The site on this target, an ASCH domain-containing protein from Clostridia, poses a problem of mixed chemistry. Arginines and lysines lie near acidic side chains, while tryptophans and other greasy residues share the surface with exposed backbone. An antibody has to cover the nonpolar parts and still give each polar group it buries a substitute for water.

The target's sequence is: MKAITLYEPWATLVAMGEKKIETRSWATSYRGPLAIHAAASMPKWVRELCPKFAKILKIKDYNGSWLYYLEHGTGPFGKVVATCDLVACLPIRTKDELNEMAYADMGENWYVIDGNEYHFGDYTPGRYAWILKNIKPLPEPIPAKGMQRIWNWNNERMCKG

The starting antibody Fv is: VH: QVQLVQSGAEVKKPGASVKVSCKASGYTSTSNAFHWVRQAPGQRLEWMGWISARFDLEKYSQKFQGRVTITRDTSASTAYMELSSLRSEDTAVYYCAGVVGFGTPDDLDEYWGQGTLVTVSS VL: DIQMTQSPSTLSASVGDRVTITCRASQSIDNYLAWYQQKPGKAPKLLIYDASNLESGVPSRFSGSGSGTEFTLTISSLQPDDFATYYCQQMDDLPLTFGQGTKVEIK

Computed backbone of the complex, before any changes:
Amino acid sequence: MKAITLYEPWATLVAMGEKKIETRSWATSYRGPLAIHAAASMPKWVRELCPKFAKILKIKDYNGSWLYYLEHGTGPFGKVVATCDLVACLPIRTKDELNEMAYADMGENWYVIDGNEYHFGDYTPGRYAWILKNIKPLPEPIPAKGMQRIWNWNNERMCKG
Amino acid sequence: QVQLVQSGAEVKKPGASVKVSCKASGYTSTSNAFHWVRQAPGQRLEWMGWISARFDLEKYSQKFQGRVTITRDTSASTAYMELSSLRSEDTAVYYCAGVVGFGTPDDLDEYWGQGTLVTVSS
Amino acid sequence: DIQMTQSPSTLSASVGDRVTITCRASQSIDNYLAWYQQKPGKAPKLLIYDASNLESGVPSRFSGSGSGTEFTLTISSLQPDDFATYYCQQMDDLPLTFGQGTKVEIK
């Protein structure tokens, strides 16, 4: 199965169904099953963002939240947390910062990005929106060594379907 | 290609302030974070602080807190570092570094400006 | 602040030599360590992130290892382009501190 690696908290946001669009500086022609892998490390500047994500999610008790535990080093680091389907890769054309919206090119129509999704990606024009569907969190995250870009994840239990 | 272009060298008197600019070219206004790092002659690199306008986050090294201000002008794709109450020991090359991308290990590109020499001469 | 100590401060080597540079942190930083190369008059260039991950475009003769408090940068076969100063930087806690540097010189 193909996989991509995200830092926490973005990997867990996908697993929770809060994040349904991955943004990248590069396009892909790949479509189909995709594993979501949480990076083994979390840079300090990313850890400093955990309280901001809690505000976006309207979490009332931060110290009891999964984001607090991530900030303090507890989470599914270095593990596959979900599977999904990569169904589209759309170029991002415009961003409306005042209204917190972005627009990706579907050809005949716009794919509109708004709400919390806008805050969970970089929608700078010229980047790409990778549309994820059928997101299924794993009951138990599975350890795996991540690689850059799209990589091959060989899980004997999962490879057969 | 992303490039960071810094303002030119400056000579300042003790007690003055300096404001160094860092303009991004080859992308739009949103780098996720800008860092400022300085290097005095023959000395190690020294982190000064960072800013992310997207997340309304700024942090400074306590060594410089009260003297350093890091700001952005997103309409001009430019970050600024202002250091006040200059002393001779502030003579250094000042670098900006930008982290471009979002939330993924292989999409976070790090780009450095060419450096700006600031000389504090009594 | 987390103190980063590099060893050696200066190293003389010939083209083709295997070069090893070490970096020690004053407390555990897990794998949150970067290695930079800097040439005179130039900005630092990132070589290794997360202790062992090679940055895109960096030659495969560079490698990093270690975790916790002890880290190593290795150049398997030194090339003329590798004569420079090398810095480690911890990325675990603010302020993001650097080592004092290791200058690799022509013997």

All the structures and binding outcomes below come from a model, and none has been measured. Numbering runs sequentially along each chain, without an antibody numbering scheme. Antibody residues are labelled heavy or light. Each design is made from, and compared with, the best one so far, called the reference.

## Design 1: heavy D107Y

Heavy D107, in CDR-H3, packs against the target's R24 and S25, hydrogen-bonds to the side chain and backbone of S25, and forms a salt bridge with the target's R127. With tyrosine here, the predicted interaction loses a great deal of strength against the reference, and the edit is dropped.

The model cannot place this variant confidently, so its contacts are unknown. A small carboxylate suits a spot lined with positive charge and hydrogen-bond donors, and a bulky neutral ring probably cannot stand in for it.

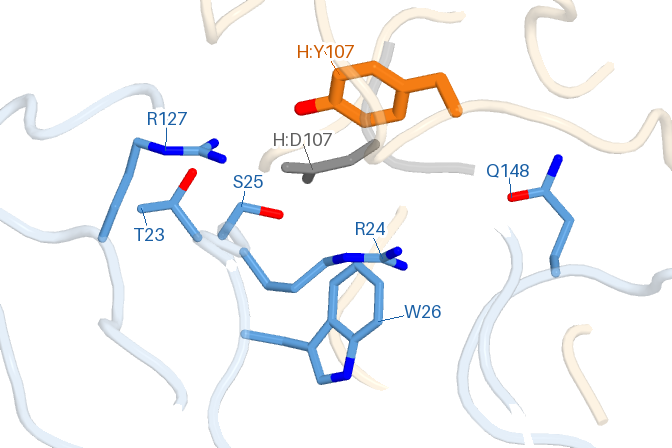
Heavy D107Y near the target's R24, S25 and R127, with the old side chain in gray, the new one in orange and target residues in blue. Each close-up shows one of several predicted models, with close polar atoms joined by dashes; the description keeps to bonds found in a majority of the models.

## Design 2: heavy P105I

Heavy P105 rests on the target's T5, L6 and Y7. The binder bearing isoleucine instead is predicted to stick far worse than the reference, so proline stays.

Again no reliable pose emerges. Both residues are nonpolar, which suggests that greasiness is not enough: proline's compact ring also restrains the backbone, and may hold CDR-H3 in a shape that fits.

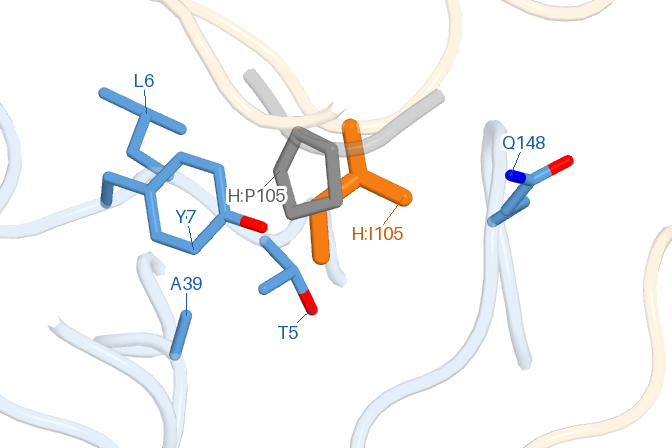
Heavy P105I beside the target's T5, L6 and Y7.

## Design 3: heavy T30D/G103I/D106E/L108F

Heavy T30 grazes the target's K95, E97 and T124, and heavy L108 has no steady contact. Heavy G103 makes a backbone-to-backbone hydrogen bond with the target's Y7. Heavy D106 forms a salt bridge with the target's R24, packs on Q148 and R149, and hydrogen-bonds to the R149 backbone. In terms of predicted binding, this set is a step backward, and it is discarded.

With an uncertain pose and four edits, blame cannot be assigned. Glutamate keeps the charge of heavy D106 but reaches farther, which could upset its bonds.

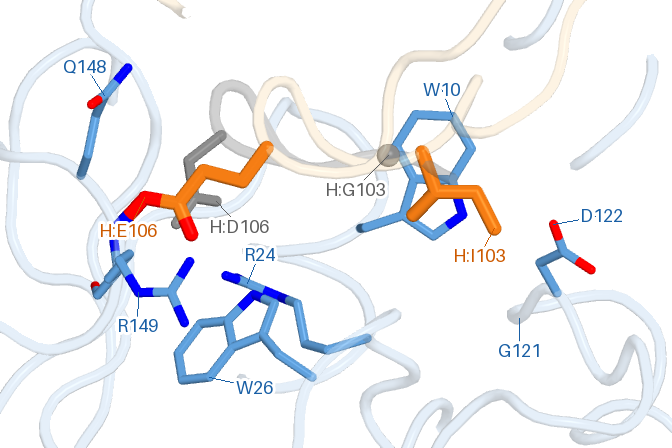
Heavy D106E and G103I among the target's W10, R24, G121, Q148 and R149.

## Design 4: heavy F55V

Heavy F55, in CDR-H2, packs on the target's L49, a helix residue. The valine variant's computed interaction is weaker than the reference's, and phenylalanine is kept.

The model offers no trustworthy pose. Valine is nonpolar too, but probably too short to cover the surface that the ring reaches.

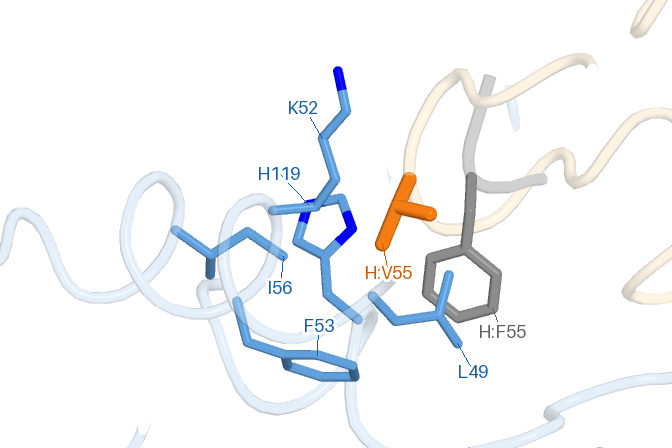
Heavy F55V near the target's L49, K52 and F53.

## Design 5: heavy W50Y

Heavy W50, also in CDR-H2, lies against the target's W45. With tyrosine in its place, the binder is expected to stick less well than the reference, which stands.

The new ring's position is uncertain. Tyrosine is smaller and carries a hydroxyl, so it plausibly makes a poorer partner for a broad tryptophan face.

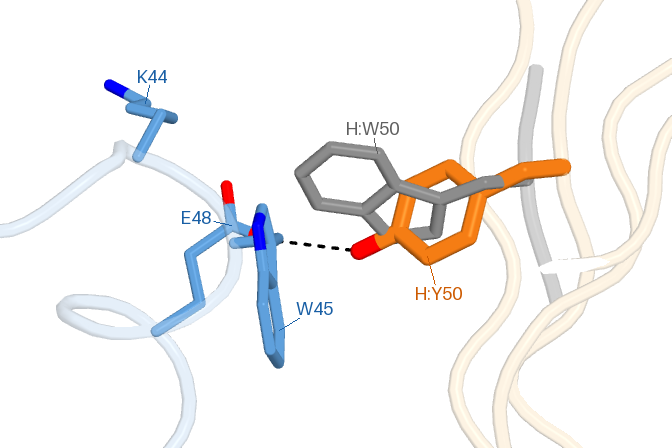
Heavy W50Y with the target's K44, W45 and E48.

## Design 6: heavy D106P

This edit changes only heavy D106, the partner of the target's R24, Q148 and R149. For predicted binding, proline is a step down from the reference and is not adopted.

There is no confident structure to inspect, but proline cannot form the salt bridge and it constrains the backbone. Together with the glutamate in design 3, this hints that both the charge and the short reach of aspartate matter.

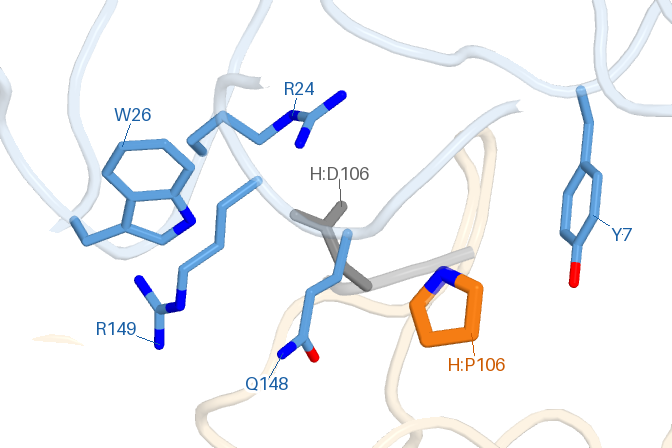
Heavy D106P near the target's R24, Q148 and R149.

## Design 7: heavy F55Y/T104V/D106Q and light L54T

Heavy F55 packs on the target's L49, heavy T104 packs on its R24, and heavy D106 pairs with that same arginine. Light L54 only brushes the target's Q148. The modelled interaction loses strength against the reference, and none of the edits is kept.

The pose is again unresolved. Neutral glutamine gives up the salt bridge, a reasonable suspect, but valine's missing hydroxyl or tyrosine's added one could also contribute.

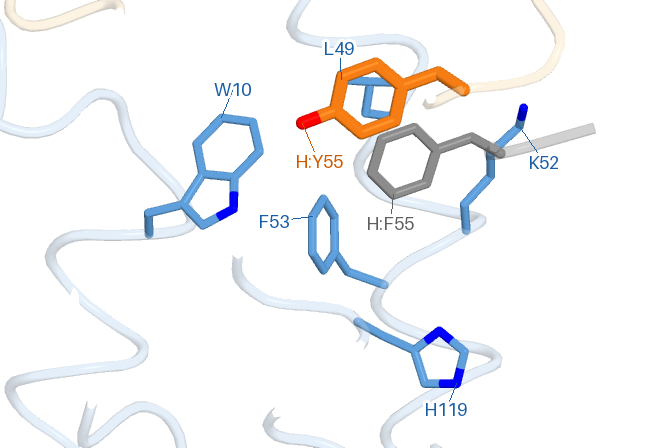
Heavy F55Y near the target's W10, L49 and F53.

## Design 8: heavy G103M/T104S

Heavy G103 holds the target's Y7 through its backbone alone, and neighbouring heavy T104 leans on the target's R24. The binder bearing both edits is predicted to stick far better, and it becomes the reference.

Heavy M103 keeps the backbone bond and adds packing on the target's W10 and G121, while heavy S104 hydrogen-bonds to R24. Elsewhere, heavy D56 gains a salt bridge with the target's K52, heavy T74 meets its E97, and the light M91 backbone bonds to its W45, though heavy T28 leaves the target's T124.

Flexible, unbranched methionine probably fills space that glycine leaves empty, perhaps more easily than the isoleucine in design 3. Serine may have more freedom than threonine to aim its hydroxyl. Neither edit is tested alone, so the credit belongs to the pair.

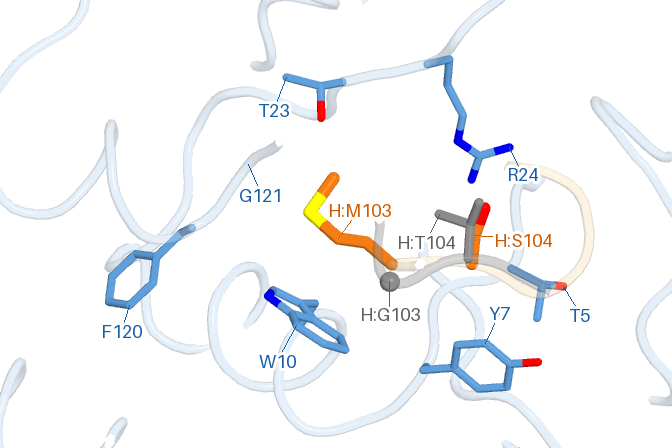
Heavy G103M and T104S with the target's Y7, W10, R24 and G121.

## Design 9: light Y32F

In the reference, light Y32 of CDR-L1 packs on the target's Y7, S41, M42 and P43, and hydrogen-bonds to the S41 side chain and the backbone of S41 and M42. In terms of predicted binding, phenylalanine is an improvement, and it is carried forward.

Light F32 keeps the packing and loses those hydrogen bonds. Heavy L57 now packs on the target's W45, light D30 packs on its S41, and heavy K59 forms a salt bridge with its E48, while light D93 is no longer close to that like-charged glutamate. The hydroxyl's bonds may not repay the cost of taking it out of water, or its removal may let the interface settle more comfortably.

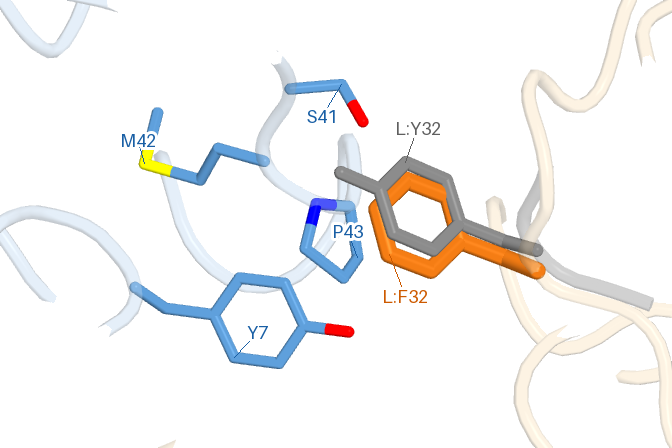
Light Y32F against the target's Y7, S41, M42 and P43.

## Design 10: heavy G101R

Heavy G101 hydrogen-bonds through its backbone to the target's D122. The arginine variant's interaction is computed to be weaker than the reference's, so glycine remains.

Despite the aspartate on offer, heavy R101 finds no steady partner. The salt bridges to the target's K52 and E48 vanish, as does the packing of heavy V100 on its T124, although heavy D106 gains packing on its R149. The loop may need glycine's small size or flexibility here.

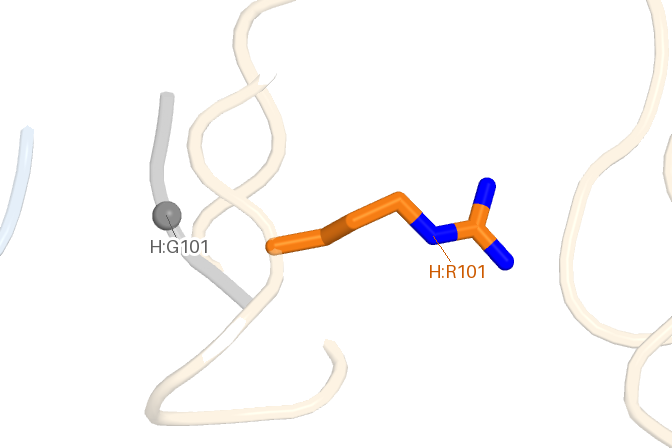
Heavy G101R, with the previous binder overlaid on the new pose and no target residue near enough to draw.

## Design 11: heavy N32S/R54L/V100T and light N53T

Heavy N32 hydrogen-bonds to the target's D122, and heavy R54 packs on it and forms a salt bridge with it. Heavy V100 packs on the target's T124 and R127, and light N53 hydrogen-bonds to its Q148. The edited binder is predicted to stick better and takes over as the reference.

Heavy S32 and light T53 preserve the hydrogen bonds, heavy L54 still packs on the target's D122, and heavy T100 retains only its T124. The salt bridges to the target's D122, K52 and E48 are gone, heavy L57 leaves its W45, and light D93 sits near its E48 again. These contacts do not explain the gain, and no single edit can claim it.

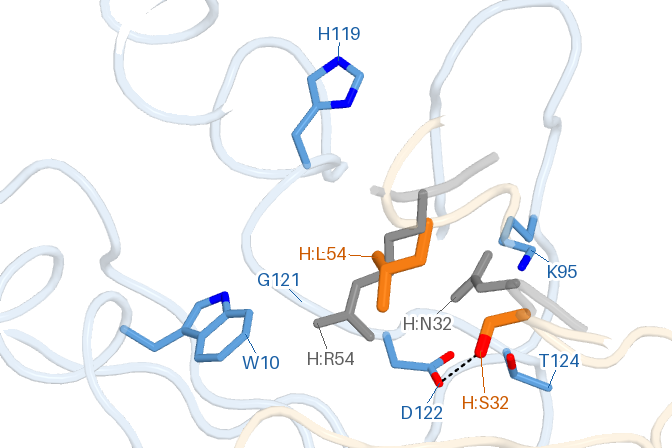
Heavy R54L and N32S around the target's G121, D122 and T124.

## Design 12: heavy S32G and light D30T/F32Y/L94G

Heavy S32 hydrogen-bonds to the target's D122. Light D30 packs on the target's S41, light F32 on its Y7 and the S41 to P43 stretch, and light L94 on its W45. As far as predicted binding goes, the combination is a setback, and it is left behind.

Heavy G32 and light T30 make only glancing contact, and light G94 makes none that lasts. Light Y32 recovers its hydrogen bonds, but light N31 loses one to the target's S41. New links from heavy S31 to the target's K95 and from heavy K59 to its E48 apparently cannot compensate. Trimming useful side chains is a likely cost, and design 9 also casts suspicion on the tyrosine.

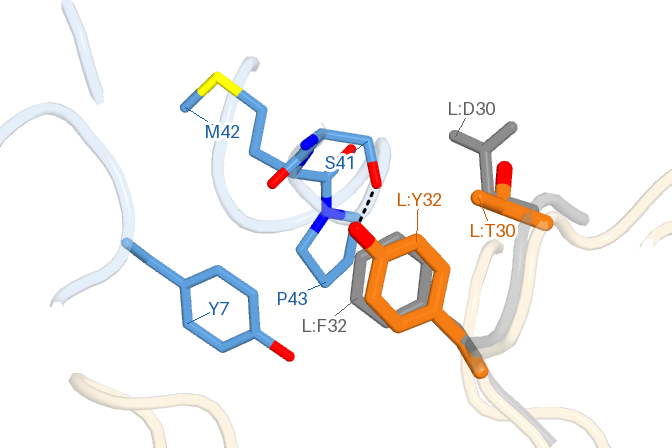
Light F32Y and D30T beside the target's Y7, S41, M42 and P43.

## Design 13: heavy S31D/S32Y/S104T and light D93G

Heavy S31 skims the target's T124, heavy S32 bonds to its D122, and heavy S104 hydrogen-bonds to its E22 and R24. Light D93 packs on the target's K44, close to the like charge of E48. The variant's predicted interaction loses strength against the reference, and the edits are dropped.

Heavy D31 gains a salt bridge with the target's K95 but lands near its acidic E97. Heavy Y32 packs along the target's G121 to Y123 and bonds to the backbone there, while light G93 hardly reaches its K44. Heavy T104 packs on the target's R24 without serine's hydrogen bonds, and heavy M103 loses its backbone bond to the target's Y7. Those CDR-H3 losses may outweigh the additions, though the edits cannot be separated.

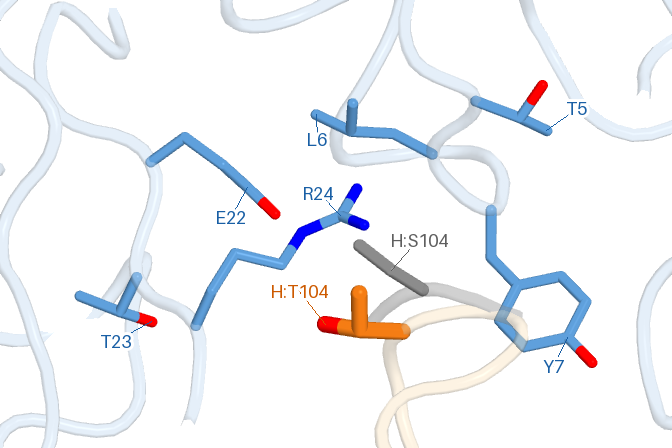
Heavy S104T near the target's Y7, E22 and R24.

## Design 14: heavy L57F and light L96F

Heavy L57 packs on the target's L49, whereas light L96 has no steady contact. The binder bearing both phenylalanines is expected to stick about as well as the reference, which stays in place.

Heavy F57 still meets the target's L49, light F96 reaches its W45, and heavy F55 picks up its F53. However, heavy D56 loses a backbone hydrogen bond to the target's K52. The extra packing and the lost bond may roughly cancel.

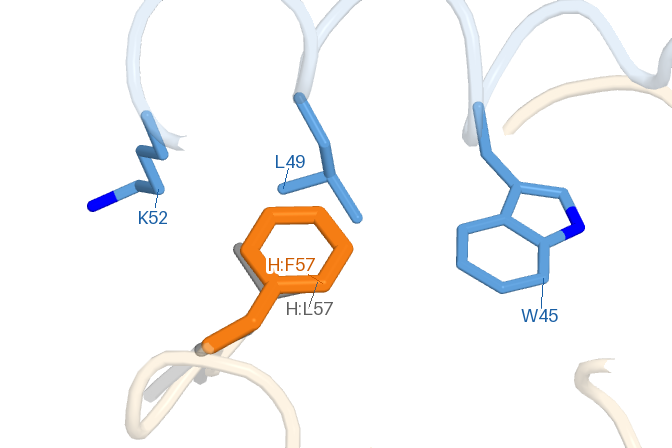
Heavy L57F with the target's W45, L49 and K52.

## Design 15: heavy G101T and light D93S

Heavy G101 makes its backbone bond to the target's D122, and light D93 lies against the target's K44 near E48. In terms of predicted binding, the pair is a step backward and is not retained.

Heavy T101 keeps the bond and adds packing on the target's D122, and heavy D106 gains packing on its R149, but heavy T100 comes off its T124. Light S93 only grazes the target's K44 and W45. Arginine at heavy 101 also cost the neighbouring residue its T124 contact, so a side chain here may distort the loop, although the light edit could share the blame.

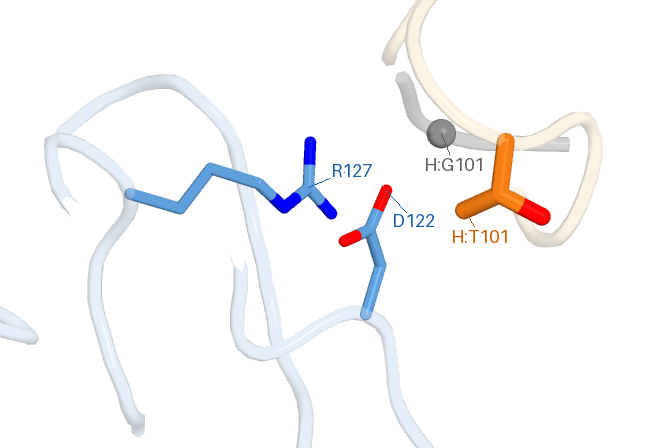
Heavy G101T near the target's D122 and R127.

## What this target wants

The best design overall is design 11, predicted to bind far better than the start and modelled with a confident interface. It carries heavy N32S/R54L/V100T/G103M/T104S and light Y32F/N53T.

Its sequence is: VH: QVQLVQSGAEVKKPGASVKVSCKASGYTSTSSAFHWVRQAPGQRLEWMGWISALFDLEKYSQKFQGRVTITRDTSASTAYMELSSLRSEDTAVYYCAGVTGFMSPDDLDEYWGQGTLVTVSS VL: DIQMTQSPSTLSASVGDRVTITCRASQSIDNFLAWYQQKPGKAPKLLIYDASTLESGVPSRFSGSGSGTEFTLTISSLQPDDFATYYCQQMDDLPLTFGQGTKVEIK

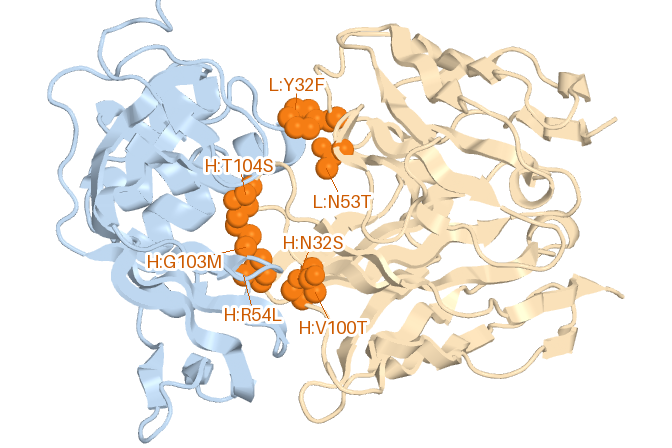
The final complex, with the target in pale blue, the binder in pale orange and side chains that differ from the start as orange spheres.

The predictions favor an interface centred on CDR-H3. They favor proline at heavy 105 against the target's T5 to Y7, then short acidic side chains at heavy 106 and 107 for the target's R24, S25 and R127. Methionine at heavy 103 and serine at heavy 104 are favored as a pair, one covering the target's W10 and the other bonding to its E22 and R24. Glycine is preferred at heavy 101.

Around that loop, the model favors large aromatics, with heavy W50 and F55 on the target's W45 and L49, and a ring without a hydroxyl at light 32. Small polar residues at heavy 32 and light 53 serve the target's D122 and Q148, though the evidence for them comes only from combined edits.

The predictions argue against replacing the CDR-H3 aspartates or proline, shrinking the CDR-H2 aromatics, or adding bulk at heavy 101. They also caution against judging an edit by its bonds alone, since designs here can give up hydrogen bonds or salt bridges and still improve in computed binding.